# Designing a minibinder for a Legionella 8-oxo-dGTP diphosphatase

The target, an 8-oxo-dGTP diphosphatase from Legionella or possibly one domain of it: MGQKGTKNIRVVRPENIEDRPQLTSCIILTFDKRILLQKRPDTWRTYPGYVCCFGGHVEKGELPLNAIRRELQEELGANAAATDLIQLSRYSESITHFKEIIHGFFWHDKYNTITGCYEGEAYYLNHISELNNVPLVMDDVPWLIECSGEKGLLPDNVS

The starting binder, 64 residues long: MDKKVKEMIDNMTKKQIAKFIYDRTGEYYKLKDKVEKGRATDEEDKMYKIADEAFDYLIEKLDA

Co-folded model of the target and the binder:
């Protein structure tokens, strides 16, 4: 993985992840080739109205890959096959004082399995420049999108 | 932070800290999720504030 991180994002080597809380985060390309993000509802106490990736906590004894598949199913009703998920990076963020290890993934819903948005609100990007129009919880959204692009995972219409 | 909690953490080894984090992280994130989404009781909100401070300190000690 060639990503260098940013001032707010530290790339974490695999041997340094033990003993830390672990989370997942995912860049989603929909069946119709838009990027799907989560917009936090105005009723949520932290960062209402801000945009972030879907994802969540890796449970005790759970592999990060299985955690993100579970979260996608819970949050979107999605059926993401393990072979369709691509790990982009492992990183930590300054907003939490680098306390957590986040496993970042990319997933293309090529079989149109998403049934809705059951946590937060769906926010779709037709082009990455649309990120300039929304407040972001953290730099990870544009950074993971860049990682996805570097791996050739983004269609021409979004980049 | 509660003085007793700080003293307890100050007396832990890094191995004990790591095990505590591994064992208690699930409860922490369930509580954090309730608080962040406005679904926590007043008691859960108090518990979260204590747990969040404790976790920050545990990580600080682990990294020292």
């Amino acid at each position: 993985m060639g990503q260098k991180g940013t001032k707010n994002i530290r790339v974490v080597r695999p041997e340094n992840i033990e003993d830390r809380p672990q989370l997942t985060s995912c860049i989603i390309l929909t069946f119709d080739k838009r990027i799907l993000l989560q917009k936090r509802p105005d009723t949520w106490r932290t960062y209402p109205g801000y945009v972030c990736c879907f994802g969540g906590h890796v449970e005790k004894g759970e592999l990060p890959l299985n955690a993100i598949r579970r979260e996608l199913q819970e949050e979107l009703g999605a059926n993401a096959a393990a072979t369709d998920l691509i790990q982009l990076s492992r990183y930590s963020e300054s907003i939490t004082h680098f306390k957590e290890i986040i496993h970042g993934f990319f997933w293309h819903d090529k079989y149109n399995t998403i049934t809705g948005c059951y946590e937060g609100e769906a926010y779709y990007l037709n082009h990455i420049s649309e990120l300039n129009n929304v407040p972001l919880v953290m730099d990870d959204v544009p950074w993971l999108i860049e990682c996805s692009g570097e791996k050739g995972l983004l269609p021409d219409n979004v980049s | 932070m509660d003085k007793k909690v700080k003293e307890m953490i100050d007396n832990m080894t890094k191995k004990q800290i790591a095990k505590f984090i591994y064992d208690r992280t699930g409860e922490y994130y369930k509580l954090k999720d309730k608080v962040e989404k406005g679904r926590a009781t007043d008691e859960e909100d108090k518990m979260y504030k204590i747990a969040d401070e404790a976790f920050d300190y545990l990580i600080e000690k682990l990294d020292a």

The site on the target combines strand residues, including Leu23 and His57, with several loops. These present Asp19, Arg20 and Pro21; Trp44, Arg45 and Thr46; Lys60 and Gly61; His97, Lys99 and Glu100; and Glu119. The binder meets this surface with its second and third helices.

Every structure here, and every gain, loss or lack of change, is a computational estimate rather than a measurement. Each round makes substitutions in the running best, initially the starting binder, and is compared with it.

## The binder beside target Glu119

In round 1, p.Arg39Met is predicted to be detrimental to binding. Binder Arg39 sits in a loop and only grazes target Glu119, while methionine makes no steady target contact. Elsewhere, binder Glu36 gains a salt bridge to target Arg40, and binder Asp56 a hydrogen bond to target His97. Since the design still fares worse, the positive charge may matter, as electrostatic attraction can act without close packing. Arg39 stays.

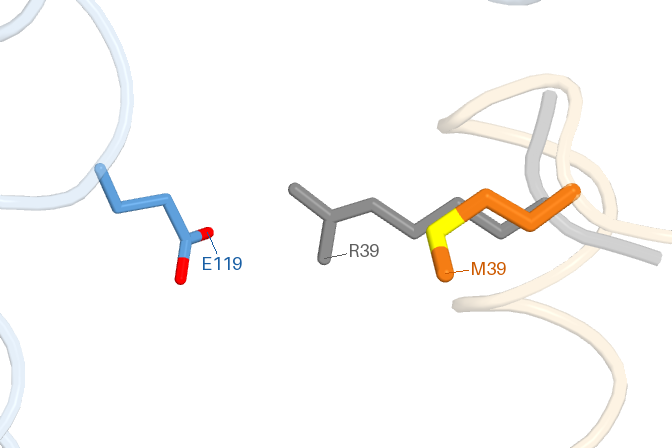
Close-up of p.Arg39Met near target Glu119, with the old side chain in gray, the new one in orange and target residues in blue. Throughout, dashed lines are the polar contacts of just the one model drawn; some don't hold up in repeat predictions, and the text doesn't count them.

Bearing p.Arg39Ala in round 2, the binder is expected to bind less strongly. Alanine also loses touch with target Glu119, and binder Glu36 again pairs with target Arg40. A long and a short neutral side chain both fall short, which points toward charge rather than size. The running best is unchanged.

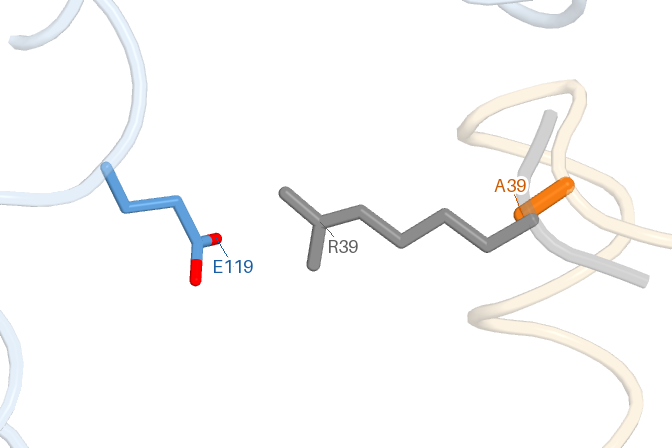
Close-up of p.Arg39Ala with target Glu119.

Round 3, p.Lys37Arg: a worse binder, by prediction. Binder Lys37, on helix 2, packs against target Trp44 and forms a salt bridge with target Glu119. Arginine keeps both, adds packing against Glu119, and brings the same Glu36–Arg40 pairing as before. The contacts do not explain the loss, though the broad guanidinium group may fit less comfortably than lysine's compact tip. Lys37 is retained.

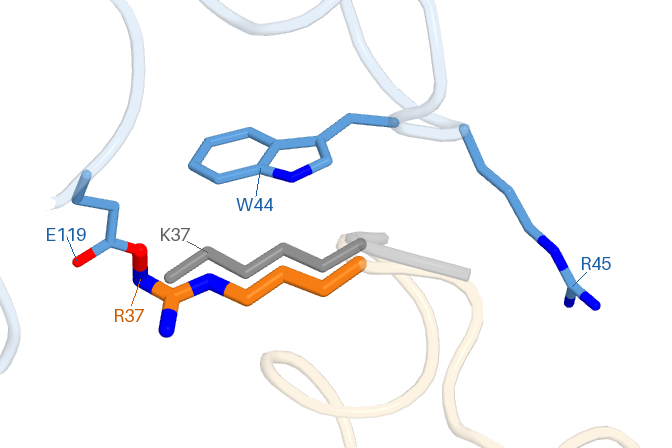
Close-up of p.Lys37Arg with target Trp44, Arg45 and Glu119.

## Helix 3 against target Arg20, Pro21 and Lys99

Engineered into the running best in round 4, p.Lys46Arg + p.Phe55Tyr loosens predicted binding. Neither lysine nor arginine at binder position 46 contacts the target steadily. Binder Phe55 rests against target Pro21, a contact that tyrosine gives up. That makes the added hydroxyl a suspect, but this round cannot separate the two substitutions. Neither is kept.

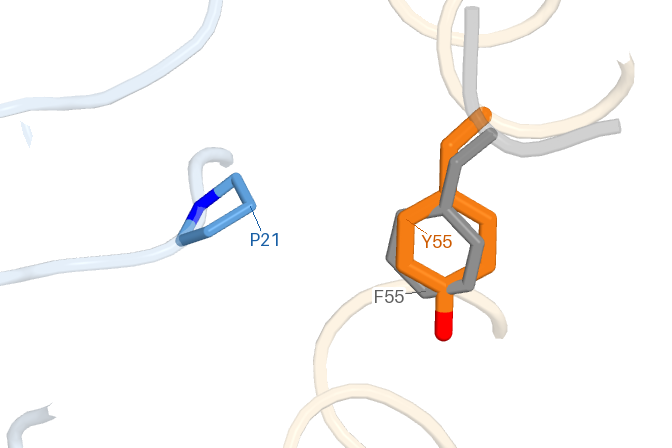
Close-up of p.Phe55Tyr with target Pro21.

After p.Ile59Val in round 5, the interface is modelled as more stable. Valine is one carbon smaller than isoleucine, yet still packs against target Arg20 and Lys99. The new contacts come from its neighbors: binder Phe55 and Asp56 now lie against Lys99, and Asp56 hydrogen-bonds to target His97. Trimming the side chain may let helix 3 settle more snugly. This design becomes the running best.

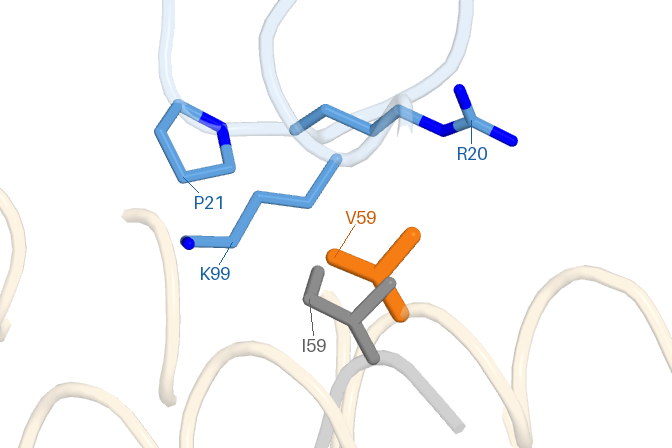
Close-up of p.Ile59Val with target Arg20, Pro21 and Lys99.

The flag on p.Phe55Ile in round 6 is essentially no change in predicted affinity. Isoleucine packs against target Pro21 and Lys99 just as phenylalanine does. Proline's ring and lysine's hydrocarbon stem both offer nonpolar surface, and covering them apparently does not require an aromatic ring. With no clear gain, Phe55 remains.

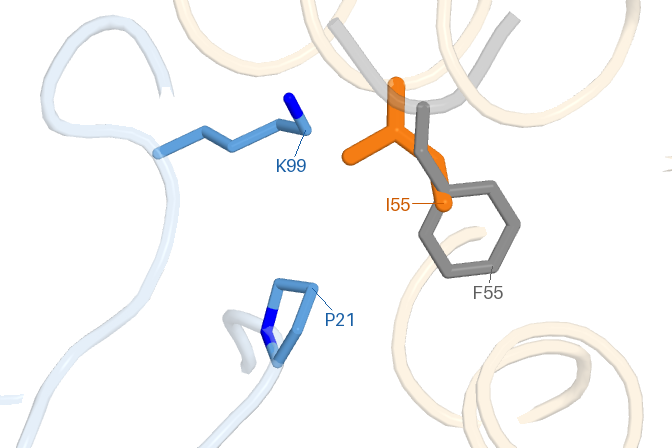
Close-up of p.Phe55Ile with target Pro21 and Lys99.

## Helix 2 from target Pro21 to the Trp44 loop

Round 7 brings p.Thr25Ser + p.Glu36Gln, predicted to be beneficial for binding. Binder Thr25 packs against target Pro21, whereas the smaller serine only brushes Pro21 and target His57. Binder Gln36 preserves glutamate's packing against target Thr46 and its backbone-to-backbone hydrogen bond with target Arg45, and adds such a bond with Thr46.

Because these bonds use main-chain atoms, glutamine would be helping indirectly, perhaps by letting the helix end align with the loop. Neither substitution is tried alone, so the credit belongs to the pair, and both enter the running best.

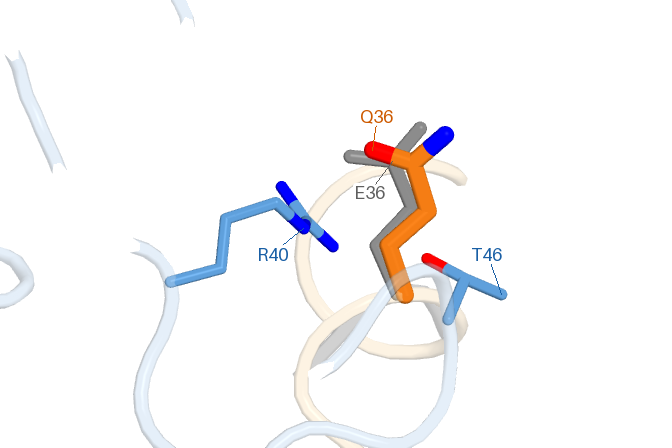
Close-up of p.Glu36Gln with target Arg40 and Thr46.

With p.Tyr28Gln + p.Lys37Tyr in round 8, the binder is predicted to bind far less strongly. Beforehand, binder Tyr28 lightly touches target Lys99 and Glu100, and binder Lys37 engages target Trp44 and Glu119. The variant cannot be placed reliably on the target, so there are no new contacts to interpret. Removing the charge at position 37 is a possible cause, but either substitution could contribute. Both are dropped.

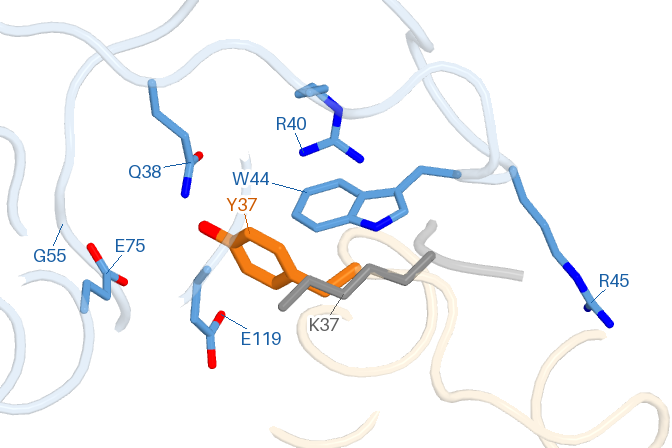
Close-up of p.Lys37Tyr with nearby target residues including Arg40, Trp44, Arg45 and Glu119.

Round 9, p.Lys37His: a much worse binder in the prediction. Histidine packs against target Trp44 and Glu119, but it is shorter than lysine and mostly uncharged at neutral pH, and the salt bridge disappears. Binder Gln36 also loses its backbone bond to target Thr46. Packing alone seems a poor replacement for the ion pair, and Lys37 stays.

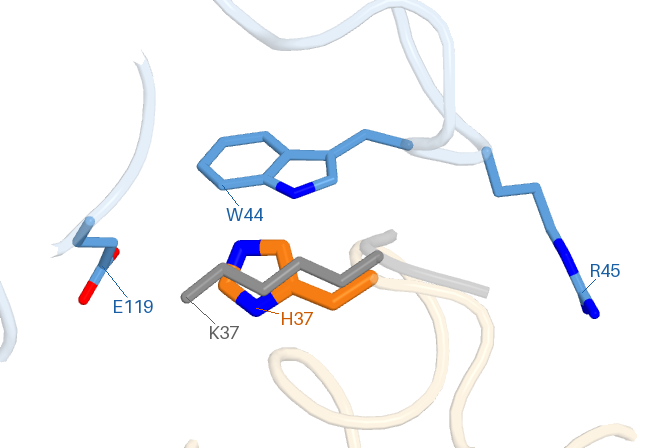
Close-up of p.Lys37His with target Trp44, Arg45 and Glu119.

## Helix 3 around target Lys99

Introduced in round 10, p.Phe55Met + p.Val59Ile loosens modelled binding. Methionine makes only glancing contact with target Pro21 and Lys99, while isoleucine keeps valine's contacts with target Arg20 and Lys99. Binder Asp56 loses its hydrogen bond to target His97 and its packing against Lys99, undoing gains from round 5.

Binder Tyr28 gains a hydrogen bond to Lys99, and binder Arg39 a salt bridge to target Glu119, but these evidently do not compensate. Restoring isoleucine could account for the decline, so methionine's own effect is unclear. Neither is carried forward.

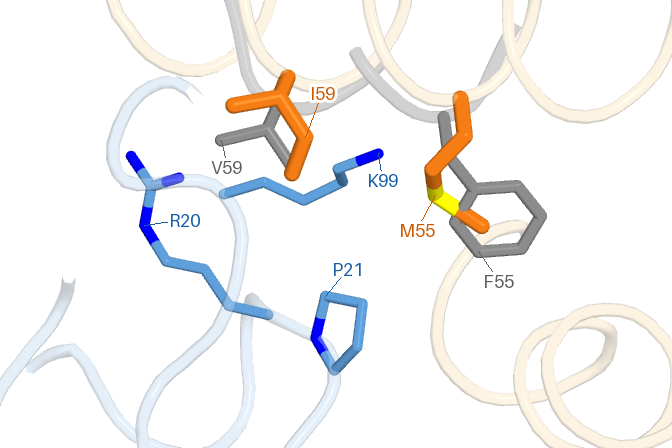
Close-up of p.Phe55Met + p.Val59Ile with target Arg20, Pro21 and Lys99.

The interface after p.Phe55Tyr in round 11 is computed to be far less stable. Tyrosine still packs against target Pro21 but no longer against target Lys99. Binder Asp56 again loses its His97 bond and Lys99 packing, while binder Tyr28 bonds to Lys99. Since isoleucine is tolerated here, the likely trouble is the hydroxyl, which adds length and polarity to a nonpolar contact. Phe55 is kept.

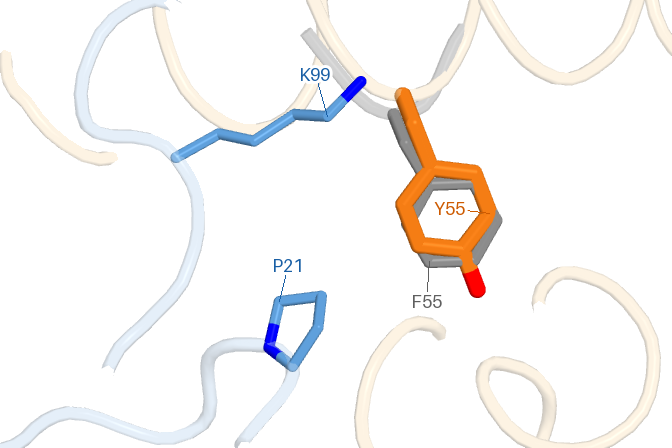
Close-up of p.Phe55Tyr with target Pro21 and Lys99.

Round 12 flags p.Asp52Asn as a predicted affinity loss. Binder Asp52 forms a salt bridge with target Lys99, whereas asparagine, nearly the same shape but neutral, offers a hydrogen bond. The comparison suggests that the negative charge itself is useful, and Asp52 remains.

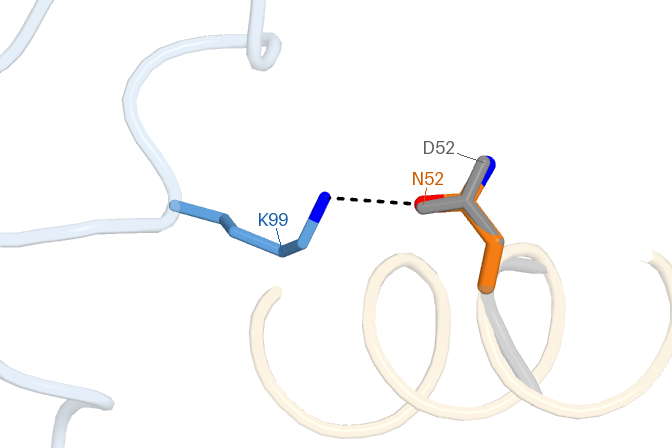
Close-up of p.Asp52Asn with target Lys99.

## Along helix 2 and its neighbors

In round 13, p.Lys37Ala is predicted to be strongly detrimental to binding. Alanine still touches target Trp44 but cannot pair with target Glu119. Farther away, binder Asp56 stops packing against target Lys99. As with histidine, contact with Trp44 appears insufficient without the salt bridge. The substitution is discarded.

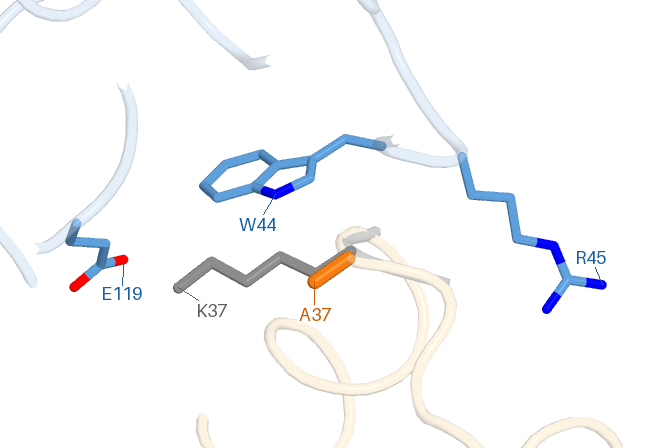
Close-up of p.Lys37Ala with target Trp44, Arg45 and Glu119.

Carrying p.Ile21Val + p.Asp56Thr in round 14, the binder is expected to bind much less strongly. Valine at binder position 21 preserves isoleucine's packing against target Arg20 and Pro21. Threonine merely skims target Lys99, giving up aspartate's salt bridge and packing there, along with the hydrogen bond to target His97.

Binder Phe55 comes away from Pro21 and Lys99, and binder Lys32 ends up near Lys99, a like charge. New hydrogen bonds from binder Ser25 to target His57 and from binder Tyr28 to Lys99 do not rescue the design. The contacts implicate position 56, although the substitutions are not separated. Neither is kept.

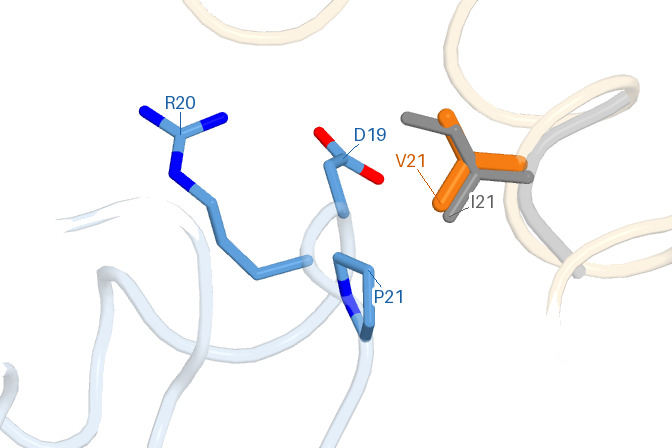
Close-up of p.Ile21Val with target Asp19, Arg20 and Pro21.

Round 15, p.Tyr22His: a worse predicted binder. In the running best, binder Tyr22 lies against target Lys60 and hydrogen-bonds to the backbone of target Gly61. Histidine keeps the packing but loses the bond, probably because it lacks tyrosine's reach. Tyr22 stays.

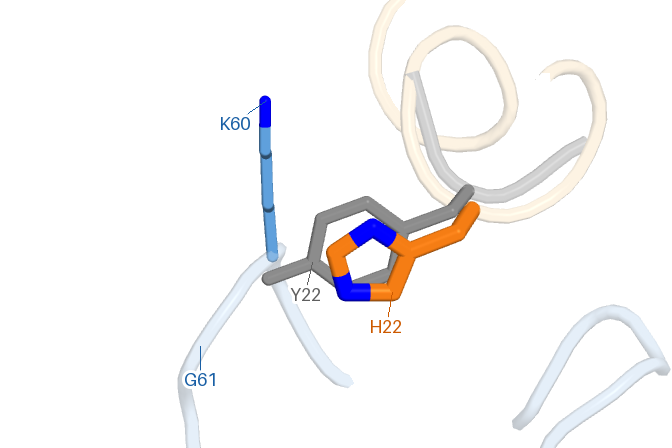
Close-up of p.Tyr22His with target Lys60 and Gly61.

Placed in the running best in round 16, p.Lys37Tyr greatly loosens predicted binding. Tyrosine packs against target Trp44 and Glu119 and hydrogen-bonds to Glu119, but the salt bridge is gone. Binder Gln36 loses both its packing and its backbone bond with target Thr46, suggesting that the ring disturbs the local fit. This substitution alone could therefore explain the large loss in round 8, leaving the effect of Gln28 unknown. Lys37 is retained.

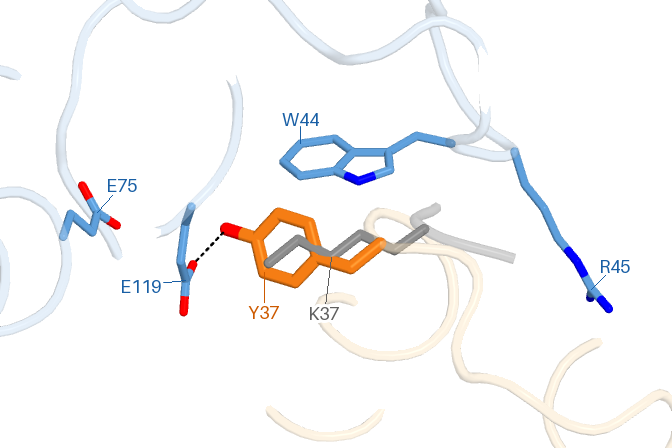
Close-up of p.Lys37Tyr with target Trp44, Arg45, Glu75 and Glu119.

After p.Tyr29Phe in round 17, the interface is predicted to be more stable. Binder Tyr29 packs against target Pro21, Leu23, His57 and Glu100, and hydrogen-bonds to Glu100. Phenylalanine gives up that bond, keeps the packing and also reaches target Gln22. Binder Tyr28 now bonds to Glu100, binder Ser25 packs against Pro21, and binder Ile21 against target Asp19. Removing the hydroxyl may let the ring seat better while a neighbor satisfies Glu100. The substitution is carried forward.

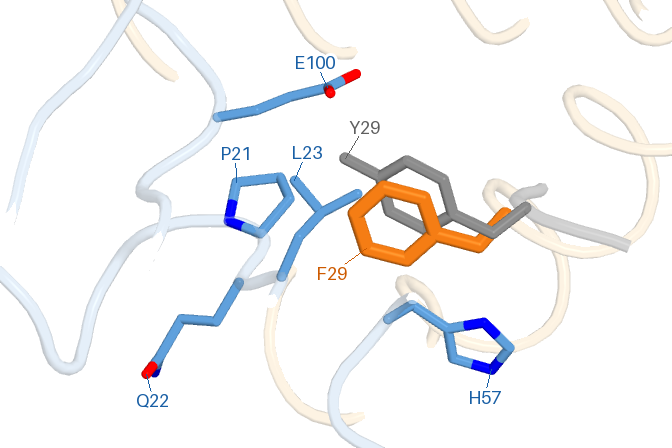
Close-up of p.Tyr29Phe with target Pro21, Gln22, Leu23, His57 and Glu100.

## The whole interface

The best design overall carries p.Thr25Ser + p.Tyr29Phe + p.Glu36Gln + p.Ile59Val. It is predicted to bind far better than the starting binder, with a confidently modelled interface.

Its sequence: MDKKVKEMIDNMTKKQIAKFIYDRSGEYFKLKDKVQKGRATDEEDKMYKIADEAFDYLVEKLDA

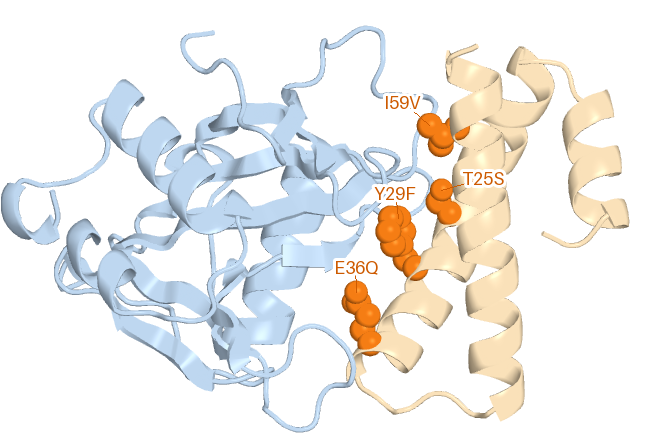
The whole final complex, with the target in pale blue, the binder in pale orange and side chains that differ from the start as orange spheres.

The predictions favor nonpolar side chains around target Pro21: phenylalanine at binder position 29, phenylalanine or isoleucine at 55, and the smaller valine at 59. Tyrosine is disfavored at 29 and 55, yet preferred to histidine at 22, where it reaches the target's Gly61 backbone. Binder Ser25 and Gln36 are favored as a pair.

Around that packing, the predictions favor complementary charges. The clearest requirement is binder Lys37 against target Trp44 and Glu119: neutral replacements bring large predicted losses, and even arginine falls short. Binder Arg39 is worth keeping nearby. Target Lys99 prefers aspartate at binder position 52 and probably at 56.

Salt bridges from binder Asp23, Lys32, Asp45 and Asp63 to target Lys60, Glu100, Arg45 and Arg20, respectively, complete the modelled interface but are untested, as is binder Asp33's potentially repulsive approach to target Glu119. Above all, the predictions argue against neutralizing positions 37 and 52 or putting tyrosine at 55, even when the change brings a new hydrogen bond.